Mutating a nanobody against 2-C-methyl-D-erythritol 4-phosphate cytidylyltransferase

The starting design is a nanobody that rests all three CDR loops on a helix and neighbouring loops of its target, 2-C-methyl-D-erythritol 4-phosphate cytidylyltransferase from the PVC group of bacteria. All structures and binding effects here are computed rather than measured, and may be mistaken.

Target sequence: MKQTTWGLVMATGRAEQISAEIDTPFLYLNDRPVLAYSLAAFMQCADIDGIVVVIEKERAESVLGMVQMLGFSKVKKIVAGKTKRSAAMASGLEHVDDEVEWVCVHDASRPLVTPGQITDTVKCARRHGSGVMAMPVADPLVQANKHVIDSRLDAAGHYWTVLSPQTYAREALMRAYPKAAKDRKNHADDLEAMRSVGVVPRLVPITVPTLRIRSTDDLSPALALMKLG

Starting nanobody: EVQLVESGGGLVQAGGSLRLFCAASGFTFSDYVMSWLRQAPGKRREWVALINLAGEGFYADSVKDRFTISRDNAKNTVSLQMNSLKPEDTAIYFCARVRPFPPSIKKIDVDYWGQGTQVTVSS

This is the structural model for those sequences.
Amino acid sequence: MKQTTWGLVMATGRAEQISAEIDTPFLYLNDRPVLAYSLAAFMQCADIDGIVVVIEKERAESVLGMVQMLGFSKVKKIVAGKTKRSAAMASGLEHVDDEVEWVCVHDASRPLVTPGQITDTVKCARRHGSGVMAMPVADPLVQANKHVIDSRLDAAGHYWTVLSPQTYAREALMRAYPKAAKDRKNHADDLEAMRSVGVVPRLVPITVPTLRIRSTDDLSPALALMKLG
Amino acid sequence: EVQLVESGGGLVQAGGSLRLFCAASGFTFSDYVMSWLRQAPGKRREWVALINLAGEGFYADSVKDRFTISRDNAKNTVSLQMNSLKPEDTAIYFCARVRPFPPSIKKIDVDYWGQGTQVTVSS
């Protein structure tokens, strides 16, 4: 089908050298893992025809059980990914059907994503070639070393915080990520990967807070935001 | 308060059919996976069937292709259609609410169940 779009929901894979982190997509938020909220949002989005979930191998049985219990019928594949994010992306993309035109990439640790936000990135991608959820930076930014400010970023620079979801052409992702995996390259993020294949991403601005679960300290704020929603 | 009330049990000859019903109250029914369990005399309770949030049914091997679970979220009911009944199906049947996590079809963990309804299959 033309315009077919799948979600690629990433619940593993580190982009850079990162210290040990809690397995945040599997922390419980209310009565469900954080991952379940992202999948529910993708399930509700009419523009998403299928979902690939990339997880650590040890999580396969529990994620399958969750998908079956919650009835997440759009989940087509549950894929064991490597710890390095570029390799995990390549593994997930291998299981996206060849006829899929667009892939909506999402960080499973962002449970507050809405079906409307997903749709906006997909529509932007269909129109402009990509759609990257982002929010304008509101607070001053500084560069600092060992807690001493070195410099201040100029507000006239029009800075943005880059978020997920991010929708790209399947073909562009397939040019970037399998090659990166073969070359043992671990891109910092999808923006770097897309630049490596000549894609200049288009931003999709949002004003509604999205919260990334980075630790157990983020669970109470996430619950509060869900109640307001 | 969570309440699950089963009905529809009775005596039936082998090869016959029965339909069990479960009326649920005291919680948001559409948010929960629901299940049927059974307990034969002198045996442990065993899982029979489960229905997920999308209305898809899952079954124990012993009842697969003979039993059909369904739900009606507008009426807050779960039903179990039991066909081709065997004497081995004789048990008290319980409607149960499934604890959602950790999720496993293989180890269904329930937090509430009803009083049960007796099903007796004569040879």
């Amino acid at each position: 089908m033309k315009q077919t779009t799948w979600g690629l929901v990433m619940a593993t894979g580190r982009a850079e050298q990162i210290s040990a982190e809690i397995d945040t997509p599997f922390l419980y938020l209310n009565d469900r893992p954080v991952l379940a909220y992202s999948l529910a949002a993708f399930m509700q989005c009419a523009d998403i025809d299928g979902i690939v979930v990339v997880i650590e191998k040890e999580r396969a049985e529990s994620v399958l059980g969750m998908v079956q219990m919650l009835g997440f019928s759009k989940v087509k594949k549950i894929v064991a990914g490597k710890t390095k994010r570029s390799a995990a992306m390549a593994s997930g993309l291998e299981h996206v059907d060849d006829e899929v035109e667009w892939v909506c990439v999402h960080d499973a640790s962002r449970p507050l994503v809405t079906p409307g936000q997903i749709t906006d990135t997909v529509k932007c991608a269909r129109r402009h070639g990509s759609g990257v959820m982002a929010m304008p930076v509101a607070d001053p930014l500084v560069q600092a070393n060992k807690h001493v400010i070195d410099s201040r970023l100029d507000a006239a620079g029009h800075y943005w915080t880059v978020l997920s979801p991010q929708t790209y052409a399947r073909e562009a992702l397939m040019r970037a990520y399998p090659k990166a995996a073969k070359d043992r390259k671990n891109h910092a993020d999808d923006l770097e990967a897309m630049r490596s294949v000549g894609v200049v991403p288009r931003l999709v601005p949002i004003t509604v807070p999205t919260l990334r679960i980075r630790s157990t300290d983020d669970l109470s704020p996430a619950l509060a935001l869900m109640k307001l929603g | 308060e969570v309440q699950l009330v089963e009905s529809g049990g009775g005596l039936v000859q082998a090869g016959g059919s029965l339909r069990l019903f479960c009326a649920a109250s005291g919680f948001t029914f559409s948010d929960y996976v629901m299940s049927w369990l059974r307990q034969a005399p002198g045996k442990r309770r065993e899982w029979v069937a489960l229905i997920n949030l999308a209305g898809e049914g899952f079954y124990a091997d012993s009842v697969k292709d003979r039993f059909t679970i369904s739900r009606d979220n507008a009426k807050n009911t779960v039903s179990l259609q039991m066909n081709s009944l065997k004497p081995e199906d004789t048990a008290i049947y319980f409607c149960a609410r499934v604890r959602p996590f950790p999720p496993s079809i293989k180890k269904i963990d329930v937090d509430y169940w009803g009083q049960g309804t007796q099903v007796t299959v004569s040879s």

Residues are numbered sequentially along each chain, not by an antibody scheme. The binder's Val33, Asn52, Leu53, Ala54 and Phe58 gather around the end of the helix, from target Gln68 to Gly71. In CDR3, Pro103 and Ile105 lie along the helix, while Phe101 reaches between it and the target loop spanning Tyr28 to Pro33. Each variant is made from, and compared with, the best design so far, called the parent sequence.

With S104P, in CDR3, predicted binding is much weaker. The serine only grazes target Met69, yet the variant has no reliable pose. The contacts do not explain this, though proline may distort the loop.

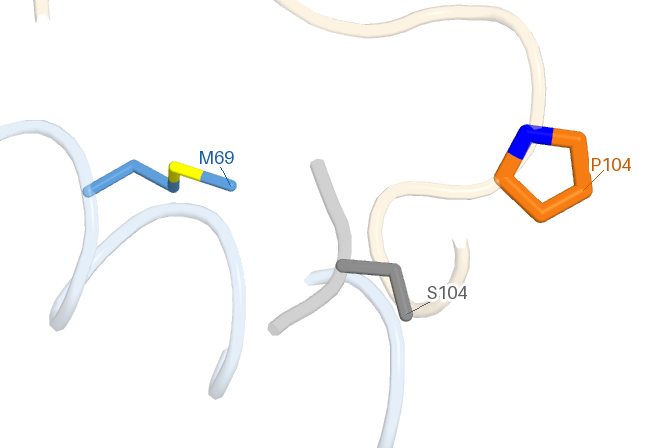
S104P near target Met69, overlaid on the parent's pose, with the old side chain gray, the new one orange and target residues blue. These views use one predicted model apiece and draw its polar contacts as dashes; the text counts only contacts that most of the models share.

I108P, also in CDR3, is predicted to be advantageous. Neither residue makes steady contact with the target, so the effect is probably indirect, perhaps through loop shape. Binder Pro103 gains packing against target Ser62, although binder Lys106 loses its salt bridge to Glu61. This variant becomes the parent sequence.

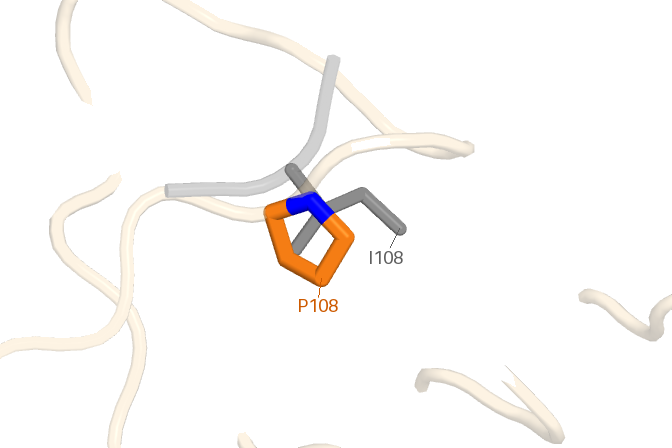
I108P, with no target residue near enough to draw.

F101Q greatly reduces predicted binding. The CDR3 phenylalanine lies against target Tyr28, Arg32, Pro33, Met66 and Leu70, and with glutamine the binder cannot be placed confidently. A flexible amide is probably a poor substitute for a ring on this largely nonpolar surface.

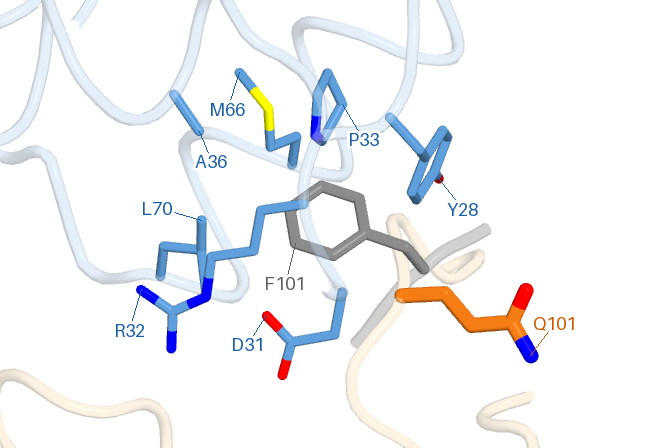
F101Q among target residues including Tyr28, Pro33, Met66 and Leu70.

In CDR2, F58Q is predicted to be very damaging. Phe58 rests on target Gln68, and no dependable pose emerges without it. Its flat face may cover that side chain in a way glutamine cannot.

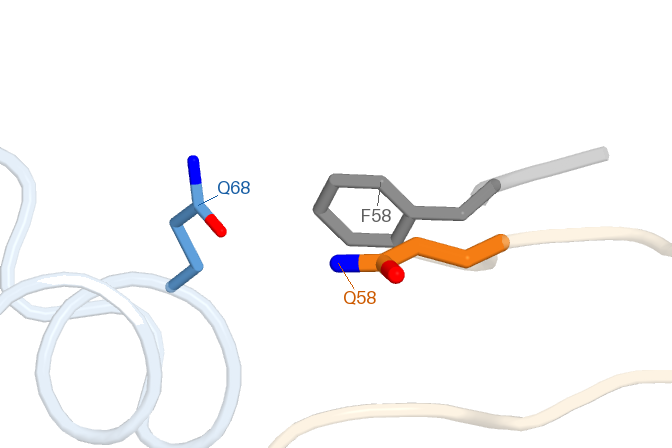
F58Q beside target Gln68.

The modelled interface deteriorates sharply with I105P. Both residues at this CDR3 position contact target Met69, so the contacts offer no explanation; proline's backbone restriction may be responsible.

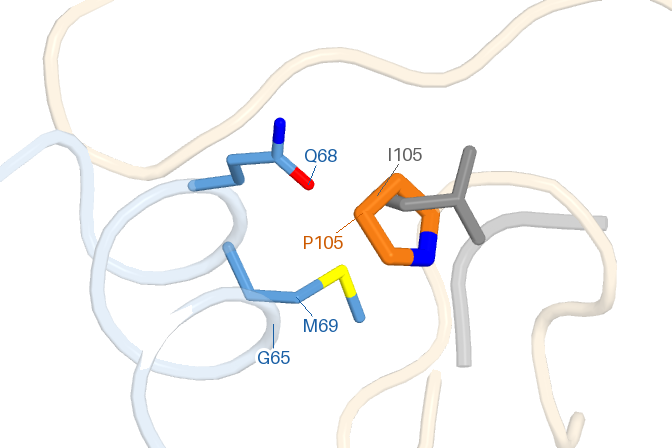
I105P with target Gly65, Gln68 and Met69.

A54N, in CDR2, weakens predicted binding. Alanine's packing against target Gly71 gives way to a hydrogen bond to that residue's backbone, and binder Pro103 loses contact with Ser62. The new bond may not repay the cost of stripping water from the amide.

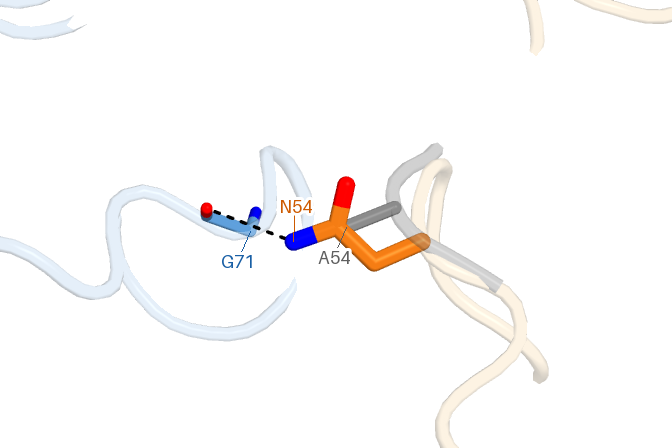
A54N beside target Gly71.

For V33I, in CDR1, predicted binding is reduced. Valine and isoleucine both sit against target Met69, which suggests that the extra carbon crowds a site already filled.

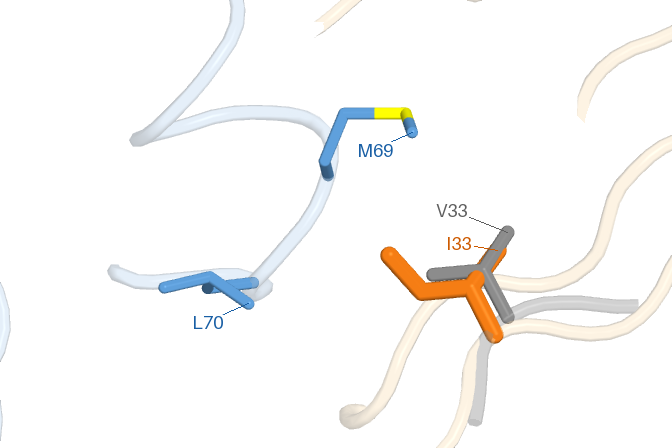
V33I with target Met69 and Leu70.

G55D+P103G improves the modelled interface. Position 55, in CDR2, has no lasting target contact before or after. In CDR3, proline's packing against target Ser62, Gly65 and Met66 is replaced by glycine's glancing contact with the helix. Nearby, binder Val98 gains target Met69, Pro100 gains Leu70, and Phe101 exchanges Arg32 and Leu70 for Phe26, while Ile105 leaves Met69. Glycine may let the loop resettle, but this variant cannot separate the two mutations. Both are carried forward.

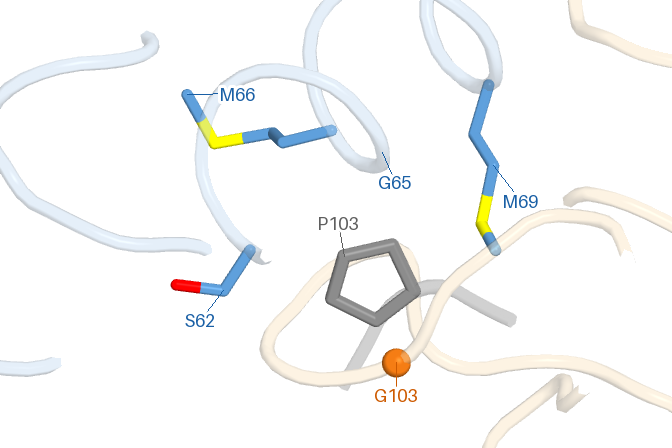
P103G with target Ser62, Gly65, Met66 and Met69.

Predicted binding is far weaker after P100R. This CDR3 proline lies on target Met69 and Leu70, whereas arginine forms a salt bridge with target Asp31 and approaches the like charge of Arg32. Binder Phe101 also loses Phe26, Ser62 and its backbone hydrogen bond to Tyr28. Repulsion and lost packing appear to outweigh the ion pair.

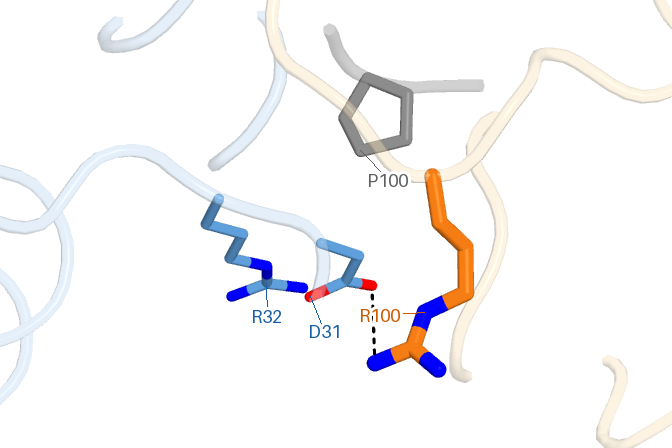
P100R near target Asp31 and Arg32, with the parent overlaid on the variant's pose.

N52Y is predicted to be severely damaging. In CDR2, Asn52 hydrogen-bonds to the backbone of target Gln68 and touches Met69; the tyrosine variant finds no convincing pose. The ring is probably too large to reproduce this close fit.

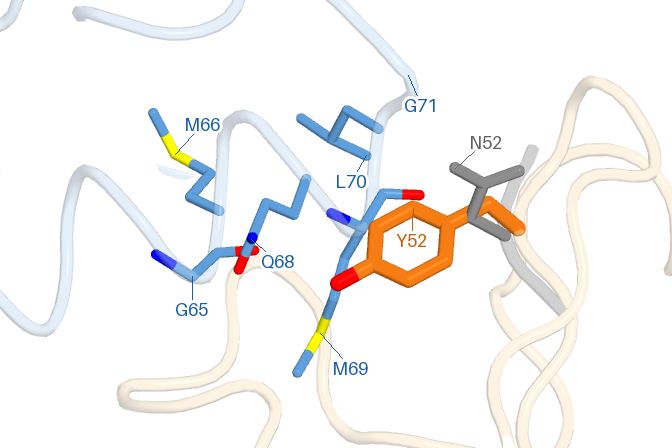
N52Y overlaid on the parent's pose, near target residues including Gln68, Met69 and Leu70.

With G103T, predicted binding is greatly reduced. Gly103 skims target Ser62, Gly65 and Met69, and threonine leaves the binder's placement uncertain. A branched side chain may crowd the helix or disfavor the turn that glycine allows.

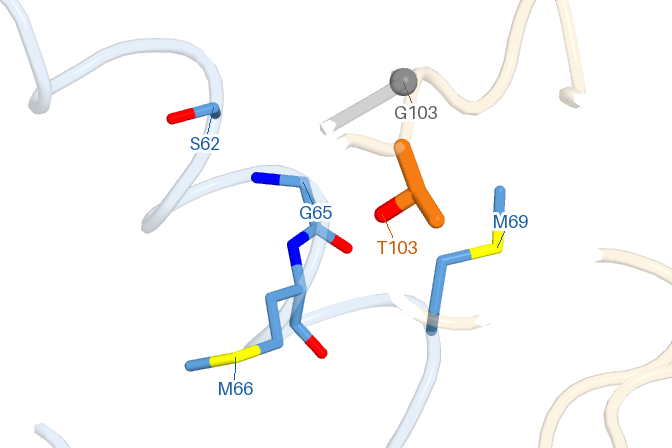
G103T with target Ser62, Gly65, Met66 and Met69.

I105T makes predicted binding much weaker. Threonine keeps isoleucine's contact with target Gln68 and adds a hydrogen bond to it, and binder Ala54 gains Gly71. However, binder Pro100 loses Met69 and Leu70, and Phe101 loses Phe26. Together with I105P, this suggests that isoleucine helps hold CDR3 in position.

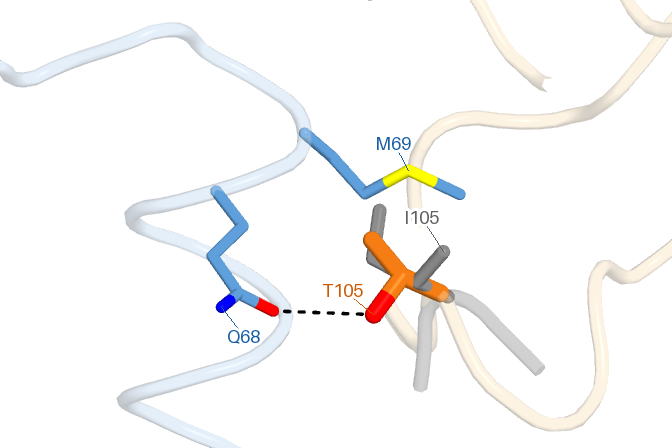
I105T beside target Gln68 and Met69.

Predicted binding is stronger with D109P, late in CDR3. The aspartate has no steady target contact, while proline brushes Met69, and binder Arg99 now rests against target Asp31. So light a touch points to an effect on loop shape, or to removal of the charge. The mutation joins the parent sequence.

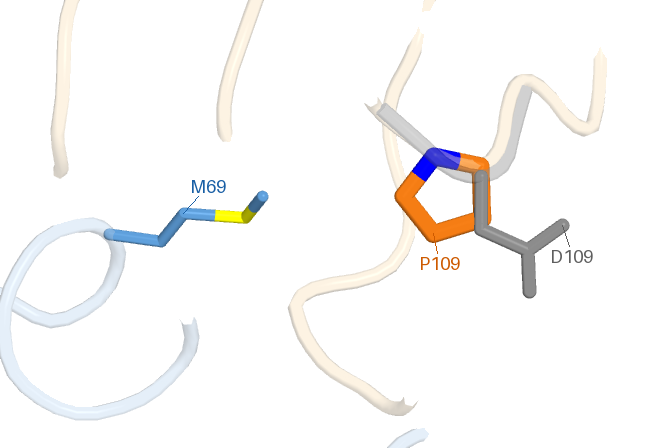
D109P near target Met69.

Under Y32F+R99Y, the modelled interface deteriorates. Binder position 32, in CDR1, loses its faint contact with target Asp31, while Tyr99 lies against that residue as arginine did. Binder Pro100 trades target Leu70 for Tyr28 and Asp31, and Phe101 gains a backbone hydrogen bond with target Asp31 but loses packing against Phe26 and Tyr28. CDR3 seems drawn away from its nonpolar contacts, though neither mutation can be singled out.

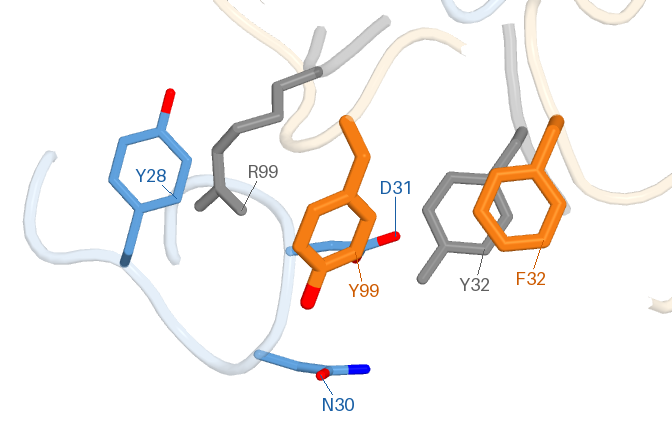
Y32F+R99Y with target Tyr28, Asn30 and Asp31.

G103P, which restores the starting residue, reduces predicted binding. Proline presses more closely on the helix, at target Gly65, Met66 and Met69, but binder Arg99 loses target Asp31 and Phe101 loses Ser62. Because Asp55 remains, this comparison isolates a predicted preference for glycine in the current parent sequence.

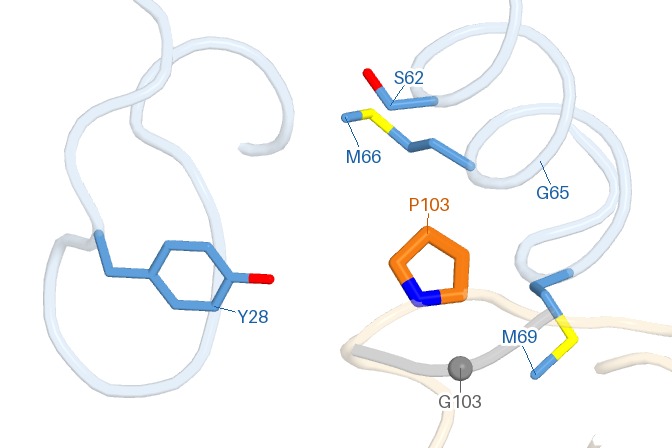
G103P near target Tyr28, Ser62, Gly65, Met66 and Met69, with the parent overlaid on the variant's pose.

F101H+P102V is predicted to be highly damaging. Phe101 contacts target Phe26, Tyr28, Pro33, Ser62, Val63 and Met66, of which histidine keeps only Tyr28. Replacing a proline that scarcely meets the target, Val102 takes over the backbone hydrogen bond to Tyr28 and the packing against Pro33, Ser62 and Val63. The loop appears to slip by a residue, putting a smaller group in the ring's place, and either mutation could contribute.

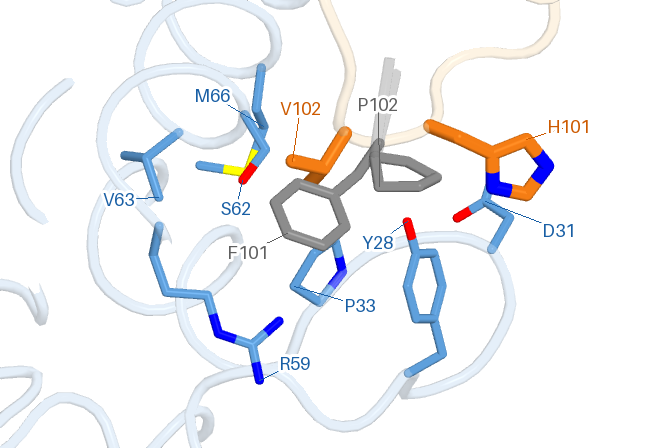
F101H+P102V among target residues including Tyr28, Pro33, Ser62, Val63 and Met66.

The best design overall is G55D+P103G+I108P+D109P. Its predicted binding is much stronger than that of the starting design, and its interface is modelled with confidence.

Final nanobody: EVQLVESGGGLVQAGGSLRLFCAASGFTFSDYVMSWLRQAPGKRREWVALINLADEGFYADSVKDRFTISRDNAKNTVSLQMNSLKPEDTAIYFCARVRPFPGSIKKPPVDYWGQGTQVTVSS

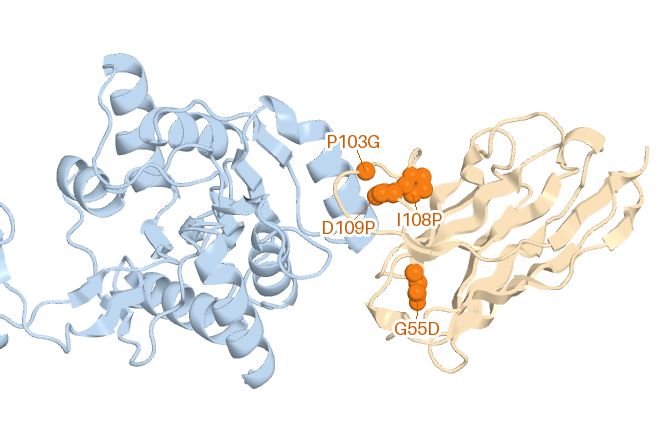
The final complex, with the target pale blue, the binder pale orange and side chains that differ from the start as orange spheres.

Against this target, the predictions favor a binder that surrounds Met69 and places a nonpolar ring between the helix and the Tyr28 loop. Binder Phe101 supplies the ring, and the compact Val33, Val98 and Pro100 pack around the methionine. Binder Asn52 and Leu53 hydrogen-bond to the backbone at the helix end, the hydrophobic Phe58 and Ile105 cover target Gln68, and Arg99 rests on target Asp31.

Among the binder's supporting positions, the predictions favor alanine at 54, glycine at 103 and proline at 108 and 109; Asp55 is never tested alone. They disfavor proline at 104 or 105, larger side chains at 33, 52, 54 or 103, and polar replacements at 58, 100, 101 or 105, even where these add a hydrogen bond or salt bridge.